# Reading substitutions in an antibody against ribosomal protein uS15

The target is small ribosomal subunit protein uS15 from Thermus thermophilus: PITKEEKQKVIQEFARFPGDTGSTEVQVALLTLRINRLSEHLKVHKKDHHSHRGLLMMVGQRRRLLRYLQREDPERYRALIEKLGIRG

The starting binder is an antibody Fv: VH: QVQLVQSGAEVKKPGSSVKVSCKASGYSLTSYLISWVRQAPGQGLEYLGIIDMLNDNTNYNEKFKGRVTITADKSTSTAYMELSSLRSEDTAVYYCARSTSSRPPFATAFAVWGQGTMVTVSS VL: DVVMTQSPLSLPVTLGQPASISCRSSQSVDESNPLTDLYWFQQRPGQSPRRLIYKISNRSSGVPDRFSGSGSGTDFTLKISRVEAEDVGVYYCMQSTLNTYTFGQGTKLEIK

Predicted complex (target, then binder):
Amino acid sequence: PITKEEKQKVIQEFARFPGDTGSTEVQVALLTLRINRLSEHLKVHKKDHHSHRGLLMMVGQRRRLLRYLQREDPERYRALIEKLGIRG
Amino acid sequence: QVQLVQSGAEVKKPGSSVKVSCKASGYSLTSYLISWVRQAPGQGLEYLGIIDMLNDNTNYNEKFKGRVTITADKSTSTAYMELSSLRSEDTAVYYCARSTSSRPPFATAFAVWGQGTMVTVSS
Amino acid sequence: DVVMTQSPLSLPVTLGQPASISCRSSQSVDESNPLTDLYWFQQRPGQSPRRLIYKISNRSSGVPDRFSGSGSGTDFTLKISRVEAEDVGVYYCMQSTLNTYTFGQGTKLEIK
Repeated sequence: PITKEEKQKVIQEFARFPGDTGSTEVQVALLTLRINRLSEHLKVHKKDHHSHRGLLMMVGQRRRLLRYLQREDPERYRALIEKLGIRG
Repeated sequence: QVQLVQSGAEVKKPGSSVKVSCKASGYSLTSYLISWVRQAPGQGLEYLGIIDMLNDNTNYNEKFKGRVTITADKSTSTAYMELSSLRSEDTAVYYCARSTSSRPPFATAFAVWGQGTMVTVSS
Repeated sequence: DVVMTQSPLSLPVTLGQPASISCRSSQSVDESNPLTDLYWFQQRPGQSPRRLIYKISNRSSGVPDRFSGSGSGTDFTLKISRVEAEDVGVYYCMQSTLNTYTFGQGTKLEIK
């Protein structure tokens, strides 16, 4: 499971201003942390269908946020995907 | 070339609210953060809060949480700061400022300032 | 809560002489984090504030090189190598932390 400390470290790394817990970058980064952790879980627990559904929902949510950011601010989008190492 | 133009001076009674606008002109790049700061007569600067105009994500100085609301209209490049339950101590010049954080090392605050809006609270 | 303490609060200076303004913070600045920073601002009489220095020592565009910032940890200094008439005003330090921005109380620079 994701600890409070791991979540806080990701927020600090991706925050756009002091106290930012909700920017698109922070939301995508937190989803990526959760997606990666759940993906590793499912490599070992291949018959955990509940967790697999949860993974698909998070990937879909992240895709929607990334498409939104790409449309509204392409430079922020490019910086974010580069920093996270996704689609790049 | 970026300019921030604020709405005009306001005179308000105690207990009422005030809403100050801050319109950005010029080109807008990847980072659009608007901060609000006030300065009471003869006093120093005091931070109120910030908004990301892309998704309306905000953060407020705890001192003002519950009384200050910062909003944005992306279509007009305008941020708004509303302060409620006004008191005489809220008499101040209210400034907006724009942060630019498009690239390291430029994750910096308050790069461009508006002209200020005087809000006077008196009975 | 972060407390930013400037000294002196009033600084009379002779034209052409150096000036030095100190800023002390109750919380150390972590230079490795782009969100945590130390800034200096100038406010001339009747004008909006103007950013002078960001990231402790970097001058903002259009700021003369007679202005310099230095320091680390909790102790920071703004220096003006040769004070000019247009330097009259109030100078503020400001710290950004992960949670908020906090201004110092200001230093009024006057020509004596």

The site centers on a target loop running from A15 to S23, beside helices bearing Y68, E72 and R76. Numbering is sequential along each chain, not by an antibody scheme. All structures and changes in binding here come from computation, not experiment. Each mutant is built on and compared with the parent sequence, the best design so far.

## Heavy-chain T30I and light-chain L98P/N99S

Q: Heavy-chain T30 grazes target D73, E75 and R76. Light-chain L98 rests against target Q12 and shares a backbone hydrogen bond with G19, while light-chain N99 skims target P18 and G19. What follows from replacing all three?

A: The mutant is a far poorer predicted binder. Heavy-chain I30 has no stable contact, light-chain P98 loses target Q12, and heavy-chain K74 loses its salt bridge to target E72. Isoleucine may suit the charged patch poorly.

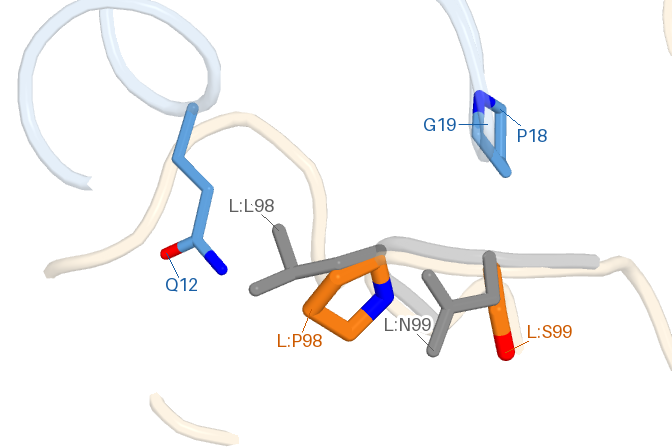
Light-chain L98P/N99S near target Q12, P18 and G19, with old side chains gray, new ones orange and target residues blue. These views use one predicted model apiece and draw its polar contacts as dashes; the discussion ignores those that don't recur across predictions.

## Heavy-chain T30H/I50A/D52Y

Q: Heavy-chain T30 lies at the interface's edge, I50 packs against target F17, and heavy-chain D52 forms salt bridges with target R16 and R76. How do histidine, alanine and tyrosine fare?

A: The modelled interface deteriorates sharply, leaving no reliable pose. Removing hydrophobic bulk and a complementary charge together is a plausible cause.

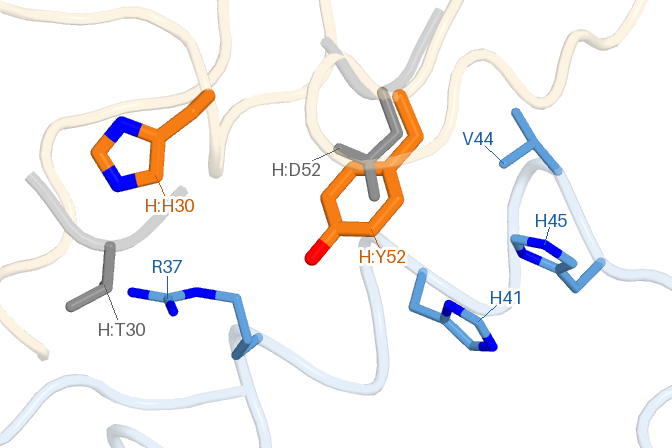
Heavy-chain T30H/D52Y, with the old binder overlaid on the new pose, near target R37, H41, V44 and H45.

## Light-chain L98P/N99S

Q: What happens when this pair, beside target Q12, P18 and G19, changes while heavy-chain T30 stays?

A: Predicted binding is essentially unchanged. Proline keeps leucine's packing and backbone hydrogen bond, and serine remains peripheral. The comparison points to heavy-chain T30I as the first mutant's liability.

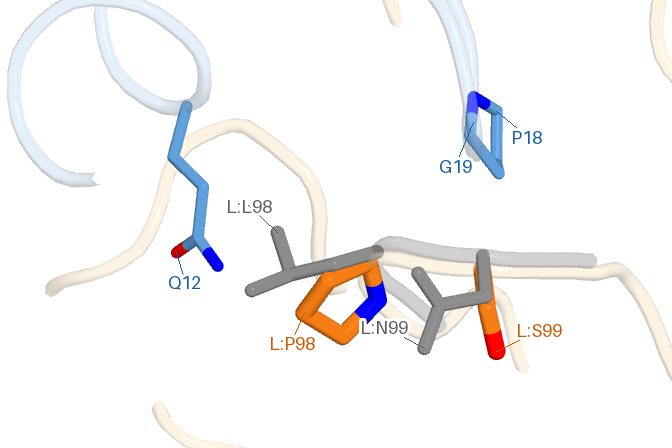
Light-chain L98P/N99S beside target Q12, P18 and G19.

## Heavy-chain I50Y/N57L/S101Y

Q: Heavy-chain I50 meets target F17, heavy-chain N57 hydrogen-bonds to target D20 and touches G22, and heavy-chain S101 brushes target R16. What do two tyrosines and a leucine do?

A: The result is far inferior by the score, and its placement is uncertain. Crowding or the loss of a polar partner could be responsible.

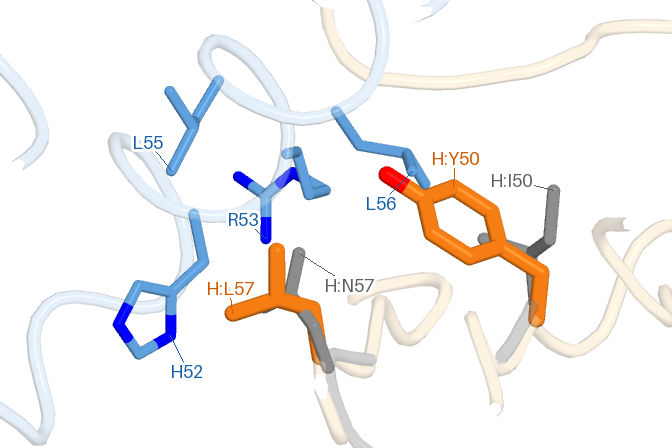
Heavy-chain I50Y/N57L, with the old binder overlaid on the new pose, near target H52, R53, L55 and L56.

## Heavy-chain N57S

Q: What if the asparagine against target D20 and G22 shrinks to serine?

A: The modelled interface improves, and this becomes the parent sequence. Serine retains both contacts and adds a hydrogen bond to the backbone of target S23. A shorter side chain probably fits closer to the loop.

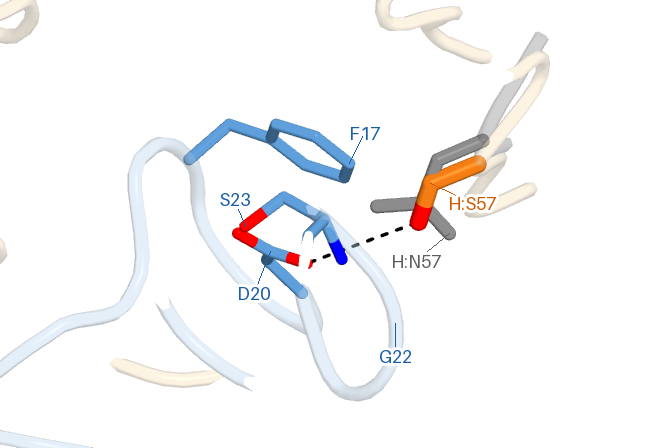
Heavy-chain N57S with target F17, D20, G22 and S23.

## Heavy-chain S57A and light-chain T97D/N99S

Q: Heavy-chain S57 hydrogen-bonds to target D20 and S23, while light-chain T97 and N99 only skim the target around P18. How does this trio of substitutions fare?

A: It gives a better predicted binder, and all three carry forward. Alanine gives up the hydrogen bonds but packs against target F17, G22 and S23; the light-chain pair stays marginal. Small size may matter more than polarity at heavy-chain 57, though no substitution is isolated.

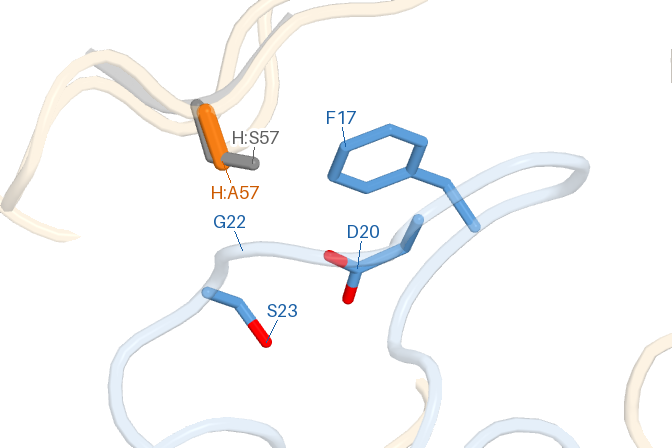
Heavy-chain S57A with target F17, D20, G22 and S23.

## Heavy-chain T100S and light-chain L98P

Q: Heavy-chain T100 has no lasting contact, and light-chain L98 meets target Q12 and G19. Do serine and proline matter?

A: The score hardly moves, so the parent sequence stays. Serine remains uninvolved and proline preserves both contacts, consistent with a hydrogen bond that needs only the backbone.

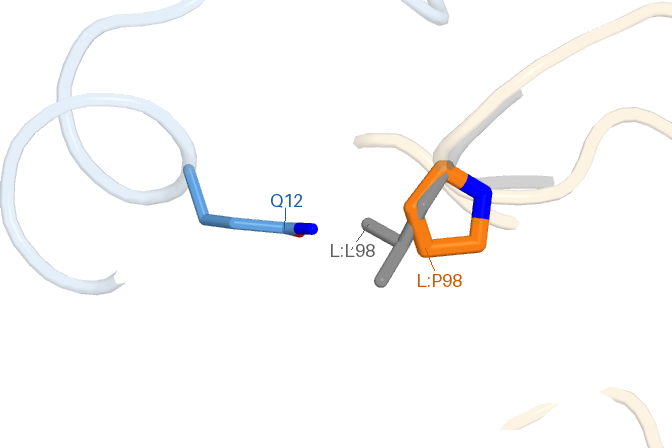
Light-chain L98P beside target Q12.

## Heavy-chain L33P/F106E

Q: Heavy-chain L33 lies against target R16 and F17, whereas heavy-chain F106 has no steady partner. What comes of proline and glutamate?

A: Predicted binding stays about level, and neither is kept. Proline touches target F17 but not R16, and glutamate finds no partner. New hydrogen bonds from heavy-chain T30 and S31 to target D73 may offset the lost packing.

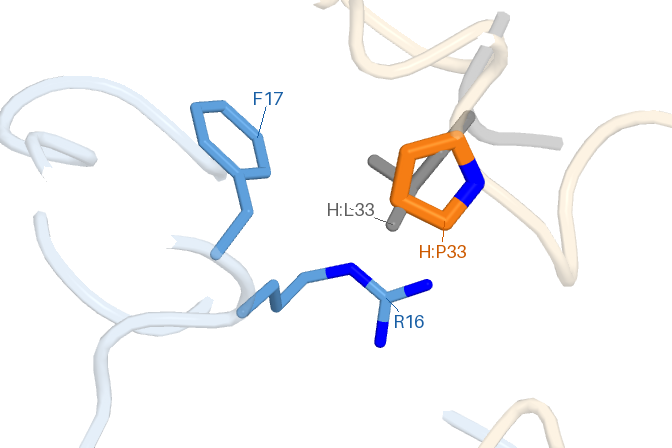
Heavy-chain L33P with target R16 and F17.

## Heavy-chain L33P and light-chain L98P

Q: The heavy-chain leucine covers target R16 and F17, and the light-chain leucine covers target Q12. What if both become proline?

A: This mutant is inferior by the score. Light-chain P98 keeps its contacts, while heavy-chain P33 loses target R16. The previous mutant tolerates that loss, so contacts alone do not explain the decline.

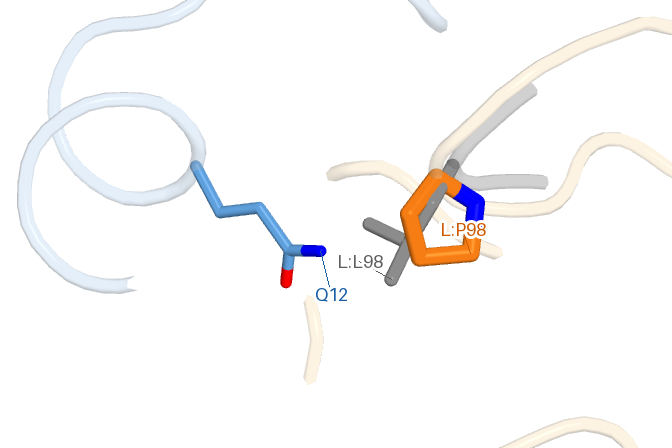
Light-chain L98P next to target Q12.

## Heavy-chain L33D

Q: How does aspartate compare with the leucine lying against target R16 and F17?

A: It makes a poorer predicted binder, despite forming a salt bridge with target R16 and still touching F17. Stripping water from a charge beside an aromatic ring may cost more than the bridge returns.

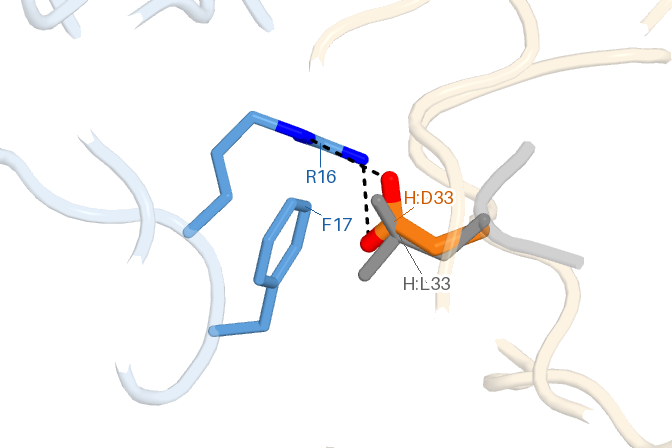
Heavy-chain L33D with target R16 and F17.

## Heavy-chain I34V

Q: This isoleucine makes no consistent target contact. Does trimming it to valine register?

A: The mutant is comparable by the score and is not adopted. Valine also stays off the target, which probably explains the indifference.

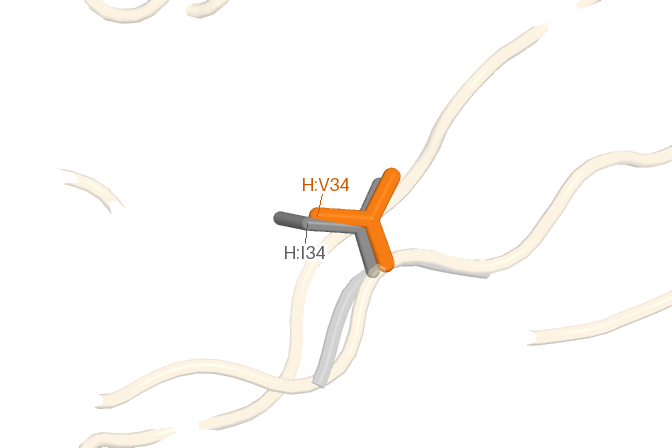
Heavy-chain I34V, with no target residue near enough to draw.

## Heavy-chain D52W/P105W

Q: Heavy-chain D52 pairs with target R16 and R76 but sits near the like-charged E25. Heavy-chain P105 has no regular partner. What do two tryptophans bring?

A: The modelled interface deteriorates greatly. Heavy-chain W52 packs against target F17 and R76, and heavy-chain W105 spreads over target F14, E25, A79, L80 and K83. The added packing may fail to repay the lost salt bridges, although replacing proline could also disturb its loop.

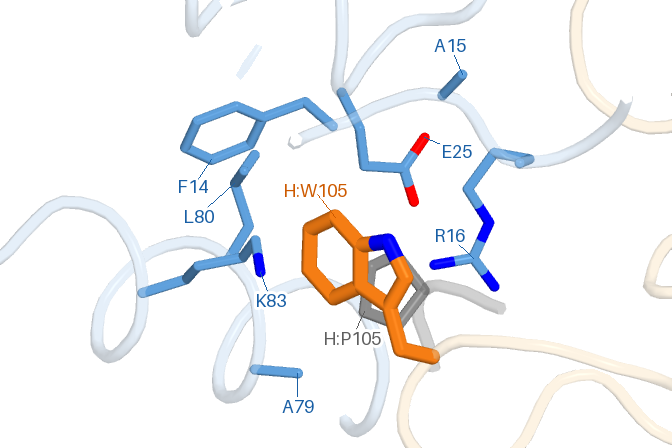
Heavy-chain P105W among target F14, R16, E25, A79, L80 and K83.

## Heavy-chain S31R/P104D

Q: Heavy-chain S31 hydrogen-bonds to target D73 and, through backbone, R76. Heavy-chain P104 grazes target R76 and A79. What is the effect of adding charges?

A: The mutant is probably a poorer predicted binder. Arginine still touches target D73 but trades those bonds for one to the E72 backbone, and aspartate engages nothing. Neither forms a salt bridge, so the charges may bring little benefit.

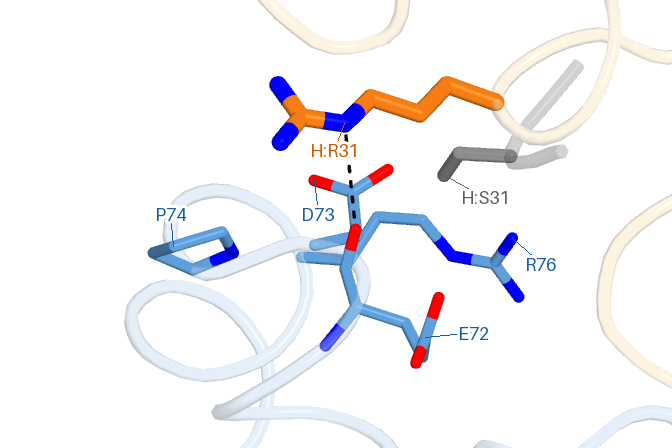
Heavy-chain S31R with target E72, D73, P74 and R76.

## Heavy-chain L33P/A107L

Q: Heavy-chain L33 contacts target R16 and F17, while heavy-chain A107 makes no steady contact. How do proline and leucine fare together?

A: The pair is slightly superior by the score and enters the parent sequence. Proline keeps target F17, and leucine now packs against R16, although heavy-chain D52 loses its bridge to that arginine. Leucine plausibly replaces the packing that proline gives up, but neither is tested alone.

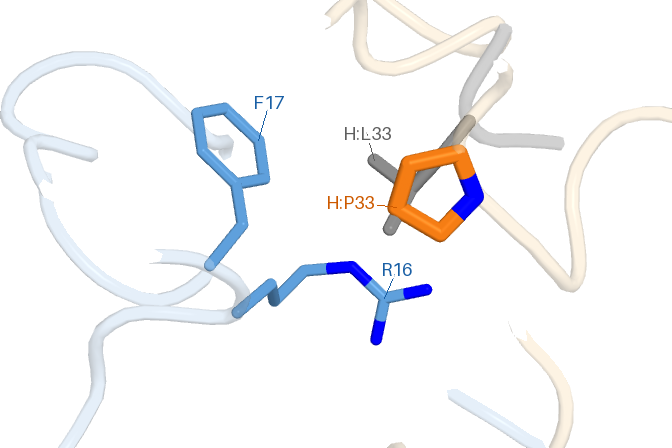
Heavy-chain L33P beside target R16 and F17.

## Heavy-chain I50Y and light-chain Y101T

Q: Heavy-chain I50 sits against target F17, and light-chain Y101 against target P18. What if the first grows and the second shrinks?

A: The mutant is a much poorer predicted binder, with no dependable pose. Both mutants containing heavy-chain I50Y behave this way, suggesting crowding near target F17, though each carries other substitutions.

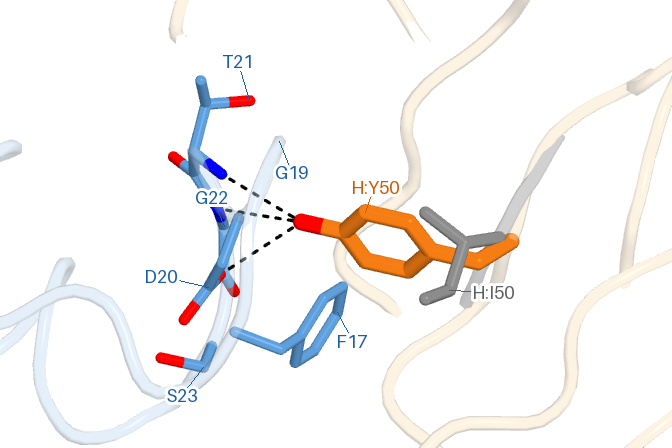
Heavy-chain I50Y, with the old binder overlaid on the new pose, near target F17 and G19 through S23.

## Heavy-chain D56G and light-chain S99D

Q: Heavy-chain D56 has no stable target partner, and light-chain S99 brushes target P18 and G19. Does removing one acid and adding another matter?

A: Predicted binding is much the same, and the parent sequence stands. Glycine stays off the target and aspartate only grazes it, so both positions seem tolerant.

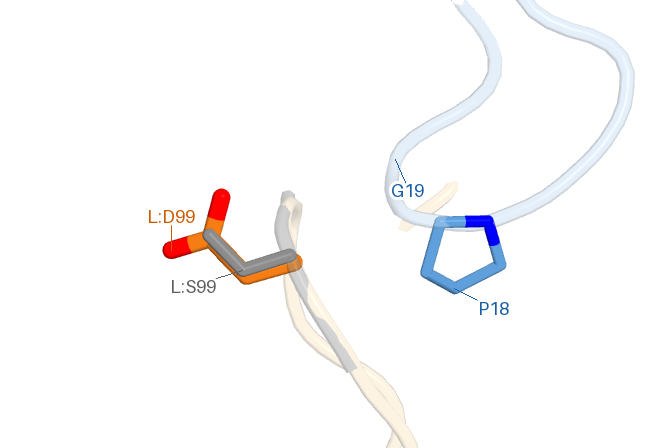
Light-chain S99D with target P18 and G19.

## Light-chain Y101H

Q: This tyrosine leans on target P18. How does histidine compare?

A: The two are about even by the score, and tyrosine stays. Histidine also packs against target P18, suggesting that a smaller aromatic ring suffices.

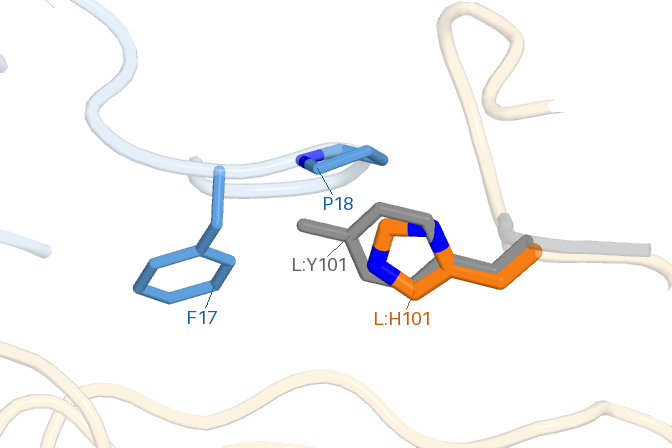
Light-chain Y101H with target F17 and P18.

## What uS15 wants from a binder

The best design carries heavy-chain L33P/N57A/A107L and light-chain T97D/N99S, and is a far better predicted binder than the start: VH: QVQLVQSGAEVKKPGSSVKVSCKASGYSLTSYPISWVRQAPGQGLEYLGIIDMLNDATNYNEKFKGRVTITADKSTSTAYMELSSLRSEDTAVYYCARSTSSRPPFLTAFAVWGQGTMVTVSS VL: DVVMTQSPLSLPVTLGQPASISCRSSQSVDESNPLTDLYWFQQRPGQSPRRLIYKISNRSSGVPDRFSGSGSGTDFTLKISRVEAEDVGVYYCMQSDLSTYTFGQGTKLEIK

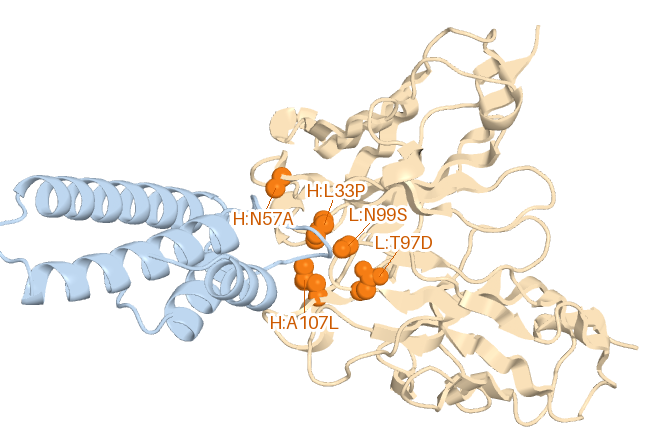
The final complex, with the target pale blue, the binder pale orange and side chains that differ from the start as orange spheres.

The predictions favor nonpolar cover for the target loop: heavy-chain P33 and I50 on target F17, heavy-chain L107 on target R16, and a ring at light-chain 101 on target P18. They prefer a small residue at heavy-chain 57, against target G22. Heavy-chain N55 and N59 and the backbone of light-chain 98 supply hydrogen bonds to the loop's backbone.

Toward the helices, the favored design keeps small polar heavy-chain T30 and S31 by target D73, and heavy-chain L54 against target Y68. Salt bridges join heavy-chain D52 to target R76 and heavy-chain K74 to target E72.

The predictions disfavor isoleucine at heavy-chain 30 and aspartate at heavy-chain 33. Large aromatics at heavy-chain 50 or 52 also look risky, though that evidence comes only from combined substitutions.